# Side-chain edits in a minibinder against the Fas death domain

A tyrosine near the start of the target chain offered a broad aromatic surface beside a patch of aliphatic side chains, with a charged loop nearby. This site belonged to the death domain of tumor necrosis factor receptor superfamily member 6 (Fas) from Macaca mulatta. All structures and outcomes here were computed predictions, and real binding may differ.

Target sequence: SKYITTIAGAMTLSQVKDFVRKNGVSEAKIDEIKNDNVQDTAEQKVQLLRNWYQLHGKKDACDTLIKGLKTADLCTLAEKIHAVI

Starting binder, 69 residues: NNSSGGELTEEERDELSMELLHNAIIFINHQDRLQAAQAAGDTRAARTAQREKERTRVKVRRIKRKLAQ

Predicted starting complex, target first:
Amino acid sequence: SKYITTIAGAMTLSQVKDFVRKNGVSEAKIDEIKNDNVQDTAEQKVQLLRNWYQLHGKKDACDTLIKGLKTADLCTLAEKIHAVI
Amino acid sequence: NNSSGGELTEEERDELSMELLHNAIIFINHQDRLQAAQAAGDTRAARTAQREKERTRVKVRRIKRKLAQ
């Protein structure tokens, strides 16, 4: 739970939306989360990423996130994370 | 599967992977704070950021060892 919050904090809401959209989270689910968390940007990010994590399973979260970030054209963040791990 | 740790379940491995990611991001945040403090000439903030960066590096190394077993 707290680990998702940390990931959310590294991204803007716009970046999280684009990330999850390009990694298989439906537009209907994105709208649902927005409508359920009106004006709570931090919670929207957490719920979007939680849905992404559930969709992609738990296998190798670091590799899965790095690949997803590159798919969403967030390569700088992906490279920074890769350099540390 | 010679290097598989006898103690780690799949769920424990997944949790460690998330913890690794968590600490990697914290490391990046401390690195950014260090660079900003250095650019501002703020020696106290730079020392603090450096200490927190080192502390996080130790955590990252520890998690990597657990995953390698």

The binder's first helix supplied most of the interface. Its M18 and H22 lay against target Y3, L21 and I25 met target I7 and I81, and A24, F27 and I28 gathered around target V84. From the second helix, V60 and K64 reached target V84 and I85, respectively. Each variant was made from and compared with the best design so far, called the reference. All edits were to the binder.

## 1. F27Y and I28V

With F27Y and I28V, the modelled interface deteriorated sharply. Both original residues had touched target V84, and I28 had also met target K80 and I81. The edits added a hydroxyl and removed a methylene, but the binder could not be placed reliably, leaving the cause unclear.

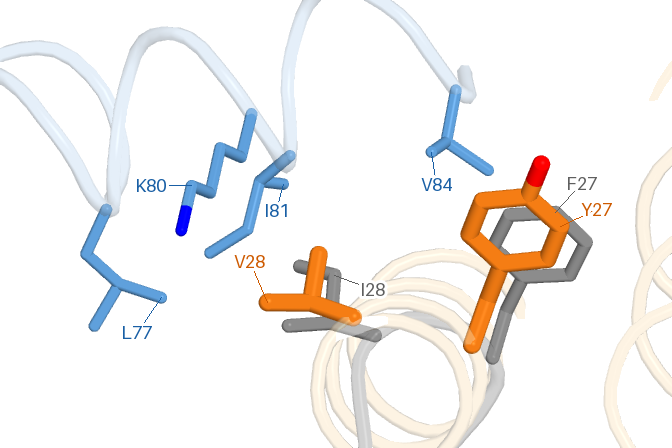
F27Y and I28V near target K80, I81 and V84, with old side chains gray, new ones orange and target residues blue. Each close-up shows one of several predicted models, with close polar atoms joined by dashes; the description keeps to bonds found in a majority of the models.

## 2. D14N and A24D

D14N and A24D made the modelled interaction much weaker. Binder D14 had rested against target K58, and A24 against target V84. No dependable arrangement emerged for the variant. Removing a negative charge beside lysine or adding one beside valine could each have been costly.

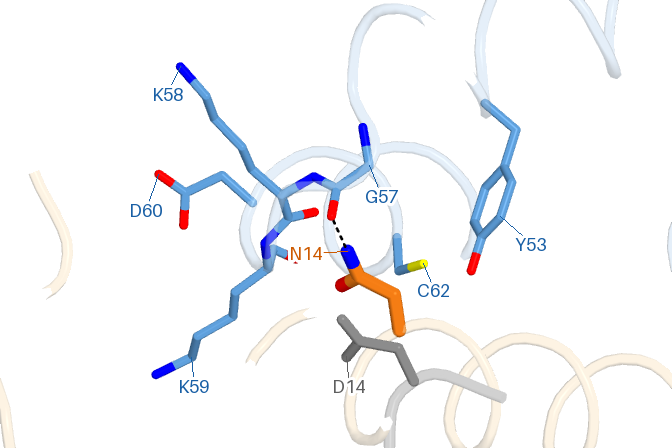
D14N beside target Y53, K58, K59 and D60.

## 3. I25T and F27Q

The modelled interface deteriorated with I25T and F27Q. Binder I25 had spanned target T6, I7, A10 and I81, whereas threonine reached only T6. Binder Q27 still met target V84, but I28 no longer did. Greater polarity probably suited this largely nonpolar surface poorly.

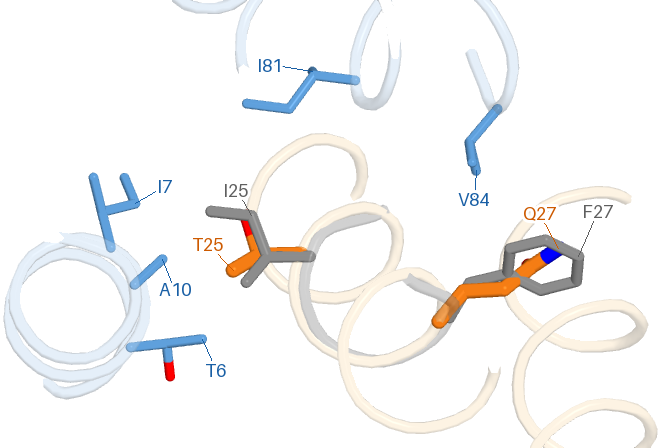
I25T and F27Q with target T6, I7, A10, I81 and V84.

## 4. A24Q and K64E

Combining A24Q with K64E left the modelled interaction far weaker. The original side chains had adjoined target V84 and I85, and the variant's position was too uncertain to assign contacts. Crowding by glutamine and the charge reversal on the second helix were both plausible causes.

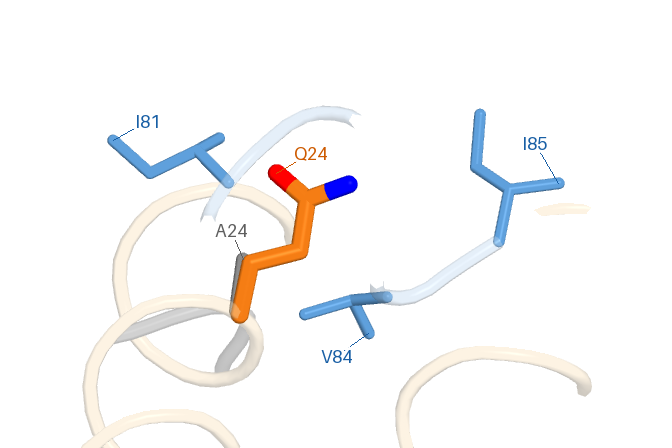
A24Q next to target I81, V84 and I85.

## 5. N23Y and I25V

With N23Y and I25V, the modelled interface improved greatly. Binder position 23 made no consistent target contact before or after. V25 kept target T6 and I7 but gave up A10 and I81. Elsewhere, binder L21 exchanged target I81 for A61, M18 lost target I4, and I28 lost target V84.

A smaller, still nonpolar residue at 25 may have let the helix settle differently, although the contacts neither explained the gain nor separated the edits. Both were carried forward in the new reference.

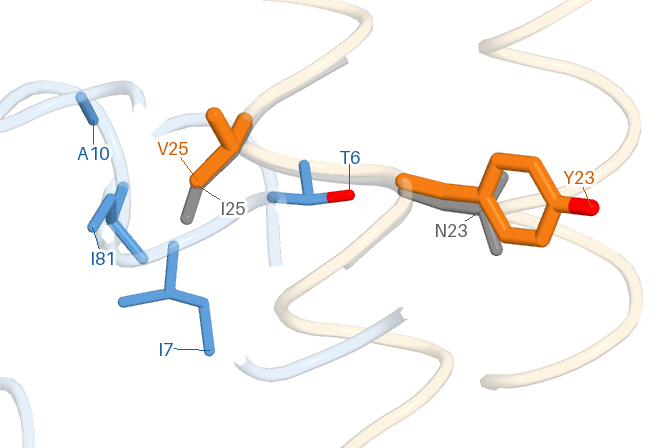
N23Y and I25V, shown with target T6, I7, A10 and I81.

## 6. E19S and I28V

E19S with I28V produced a much weaker modelled interaction. Binder E19 had leaned on target Y3, which serine only grazed, and binder E15 lost that ring too. V28 retained target K80 and I81, while H22 gained target K2 and V25 gained target I81. The losses centred on Y3, but did not establish a cause.

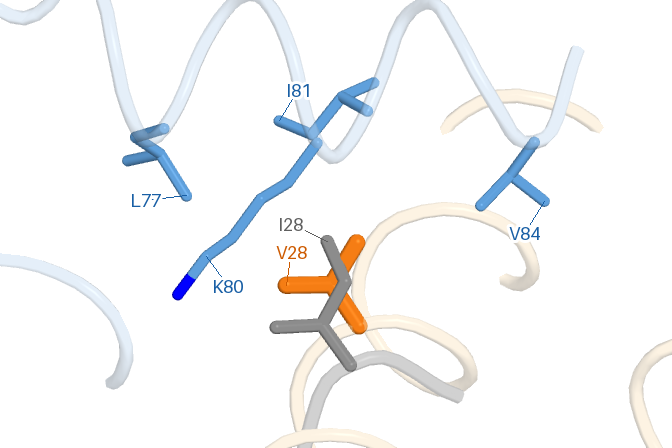
I28V among target L77, K80, I81 and V84.

## 7. V25G and F27I

The modelled interface deteriorated severely after V25G and F27I. Glycine scarcely reached target T6 and I7, which valine had covered. Binder I27 stayed against target V84, but A24 and V60 lost it. Glycine removes nonpolar surface and tends to destabilize helices, either of which may have contributed.

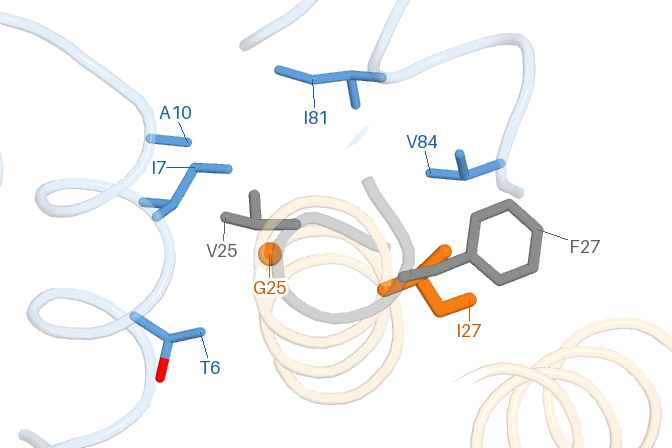
V25G and F27I with target T6, I7, I81 and V84.

## 8. M18E and L21A

M18E and L21A left the modelled interaction about as strong as before, and neither was kept. Binder E18 preserved methionine's contacts with target Y3 and Y53, added K58 and A61, and hydrogen-bonded to Y53. Binder A21 met target Y3 and C62, where leucine had met I7, A61, C62 and L65.

Binder E15 and E19 left target Y3, but E15 formed a salt bridge with target K58, and D14 hydrogen-bonded to the target D60 backbone. These polar gains may have offset the lost leucine packing.

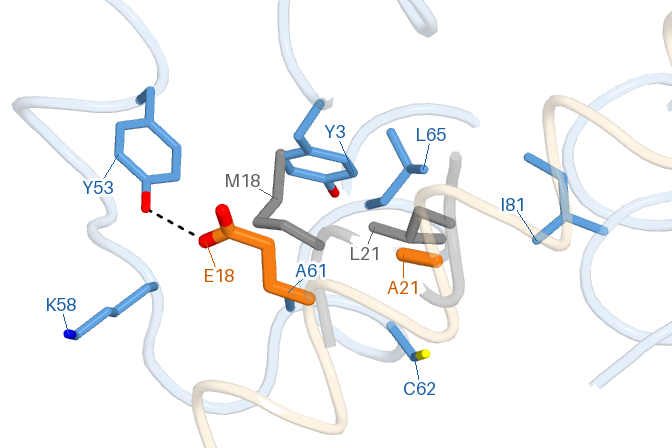
M18E and L21A with target Y3, Y53, K58, A61 and C62.

## 9. L21E and F27E

Introducing L21E and F27E weakened the modelled interaction markedly. Binder E21 lost target I7, kept A61, C62 and L65, and hydrogen-bonded to Y53 and the C62 backbone. E27 remained against target V84. The new bonds probably did not repay the cost of placing carboxylates against nonpolar surfaces.

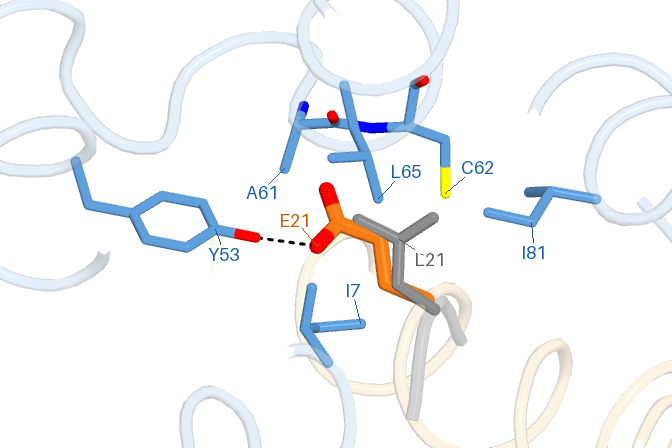
L21E among target I7, Y53, A61, C62 and L65.

## 10. M18V and L21W

M18V and L21W caused a large deterioration in the modelled interface. Binder M18 had touched target Y3 and Y53, and L21 had nestled among target I7, A61, C62 and L65. The variant had no trustworthy placement. Tryptophan may have been too bulky, although the shorter, branched valine could also have mattered.

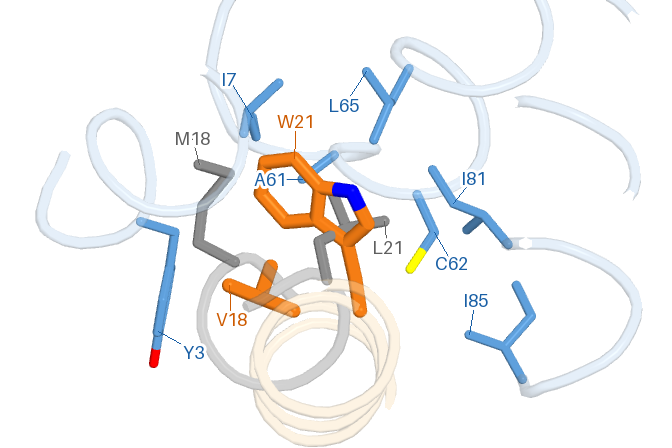
M18V and L21W near target Y3, I7, C62 and L65.

## 11. E15K and V60M

The modelled interaction became far weaker with E15K and V60M. Binder K15 retained little of glutamate's contact with target Y3. On the second helix, M60 extended to target I85 as well as V84, while binder A24 lost V84 and L21 gained target I81. Methionine may have displaced the neighbouring helix, or lysine may have been repelled by the lysines of the target's loop.

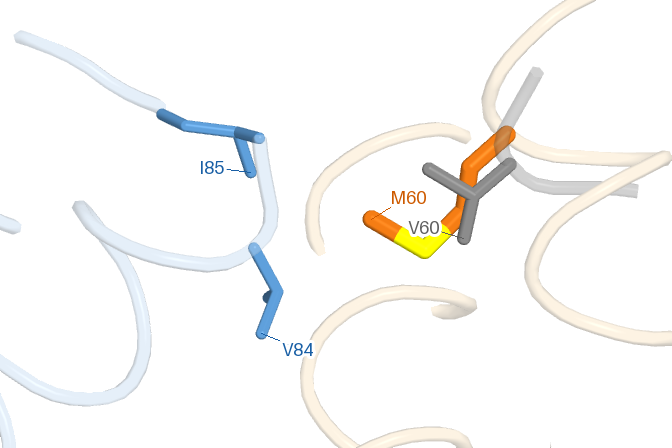
V60M beside target V84 and I85.

## 12. S17Q and R57M

S17Q and R57M made the modelled interaction stronger. Binder S17 had only brushed target A61 and C62, whereas glutamine hydrogen-bonded to the backbone of both and lay against D60 and C62. M57 grazed target V84, where arginine had made no lasting contact, and binder M18 regained target I4.

The longer reach of the glutamine amide was a plausible explanation, though its effect was not isolated. Both edits entered the reference.

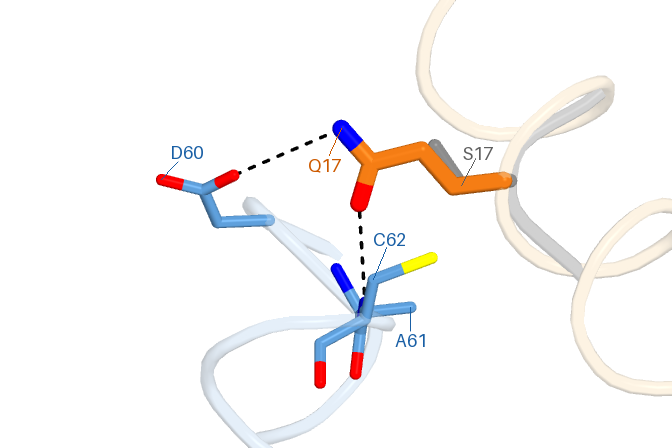
S17Q with target D60, A61 and C62.

## 13. S3A and M18D

The modelled interface was essentially unchanged in quality by S3A and M18D, so the reference stood. Binder position 3, in a loop, had no persistent target contact in either form. M18 had touched target Y3, I4, Y53 and A61. Aspartate kept only Y3 of these, but hydrogen-bonded to target S1 and the K2 backbone.

Binder E11 also formed a salt bridge with target K58, while L21 traded target I7 for Y3. New polar contacts apparently balanced the lost packing.

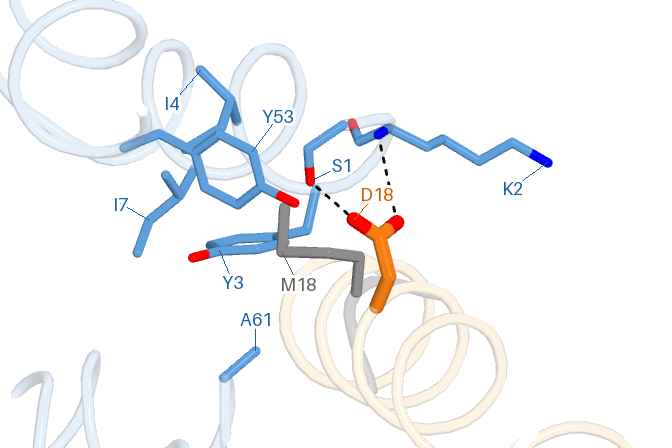
M18D near target S1, K2, Y3, I4 and Y53.

## 14. M18D and F27Y

Pairing M18D with F27Y made little difference to the strength of the modelled interaction, and the pair was not retained. Aspartate again exchanged much of methionine's packing for hydrogen bonds to target S1 and K2. Binder Y27 met target V84 as phenylalanine had, suggesting that the added hydroxyl was tolerable in this background.

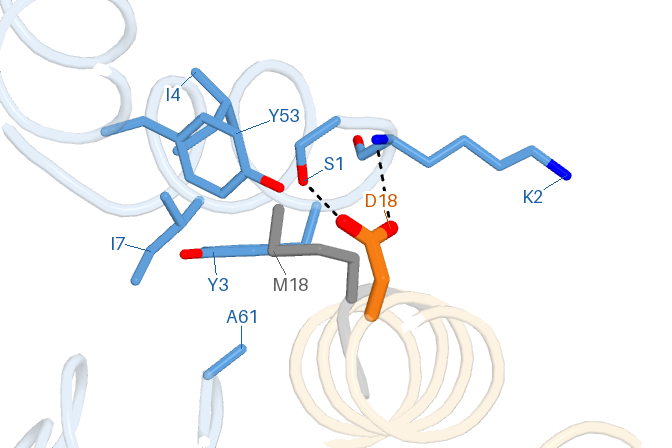
M18D with target S1, K2, Y3 and A61.

## 15. Q17Y and M18P

With Q17Y and M18P, the modelled interface deteriorated substantially. Binder Y17 touched target C62 but lacked glutamine's backbone hydrogen bonds. P18 kept target Y3 and A61 while losing I4 and Y53, and binder H22 lost its packing against target T6. Proline may have distorted the helix, compounding the loss of the bonds.

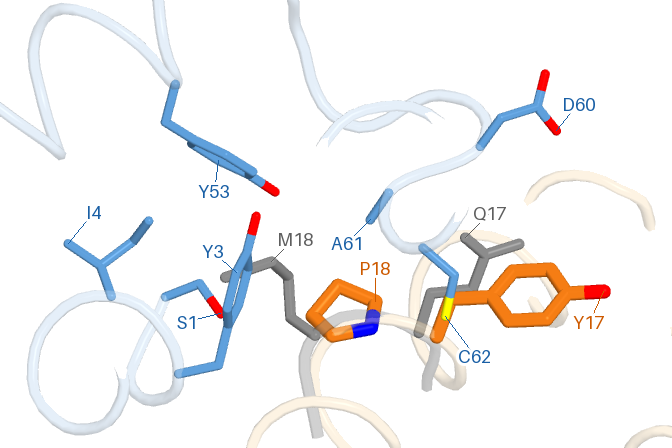
Q17Y and M18P beside target Y3, Y53, D60, A61 and C62.

## 16. I28V and Q35E

The modelled interaction held roughly steady with I28V and Q35E, and the reference was kept. Like isoleucine, binder V28 touched target K80 and I81, while V25 gained I81. Position 35 made no regular target contact either way. This suggested that the declines in variants 1 and 6 depended on the partner edits or the background, rather than on I28V alone.

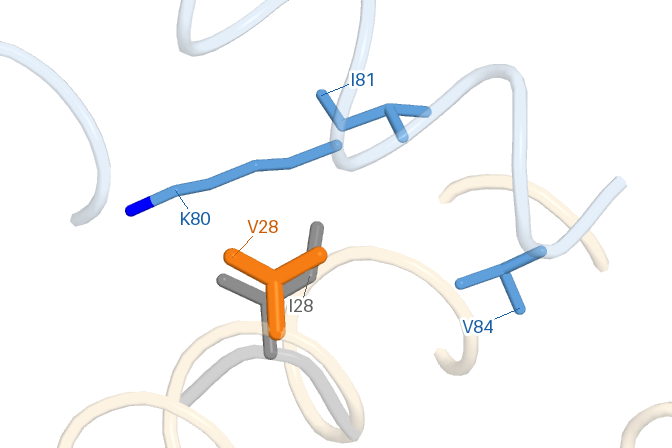
I28V against target K80, I81 and V84.

## The final design

The best design was variant 12, which carried S17Q, N23Y, I25V and R57M. Its modelled interface was confidently predicted and greatly improved over the start.

Final sequence: NNSSGGELTEEERDELQMELLHYAVIFINHQDRLQAAQAAGDTRAARTAQREKERTMVKVRRIKRKLAQ

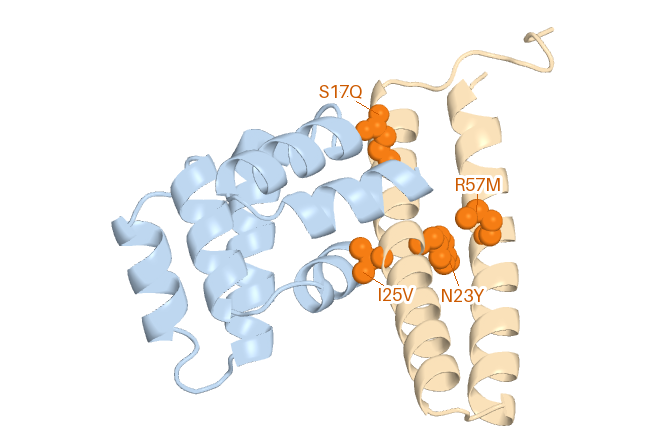
The whole final complex, with the target pale blue, the binder pale orange and side chains that differ from the start as orange spheres.

## What the target wants from a binder

The predictions favored a helix with a nonpolar core of contacts and polar edges. Binder L21 against target I7 and L65, and V25 against target T6 and I7, supplied moderately sized aliphatic side chains. A small A24, aromatic F27 and compact V60 surrounded target V84, with I28 against target K80 and I81. Binder Q17 offered an amide to the target A61 and C62 backbone, H22 hydrogen-bonded to target T6, and E10 and D32 formed salt bridges with target K59 and K80, respectively. Beside target Y3, binder position 18 accommodated methionine or an acidic residue that found hydrogen-bond partners.

Because edits came in pairs, individual preferences remained inferences. The predictions disfavored variants with tryptophan or glutamate at binder position 21, larger polar residues at 24, threonine or glycine at 25, proline at 18, or charge reversals at 15 and 64.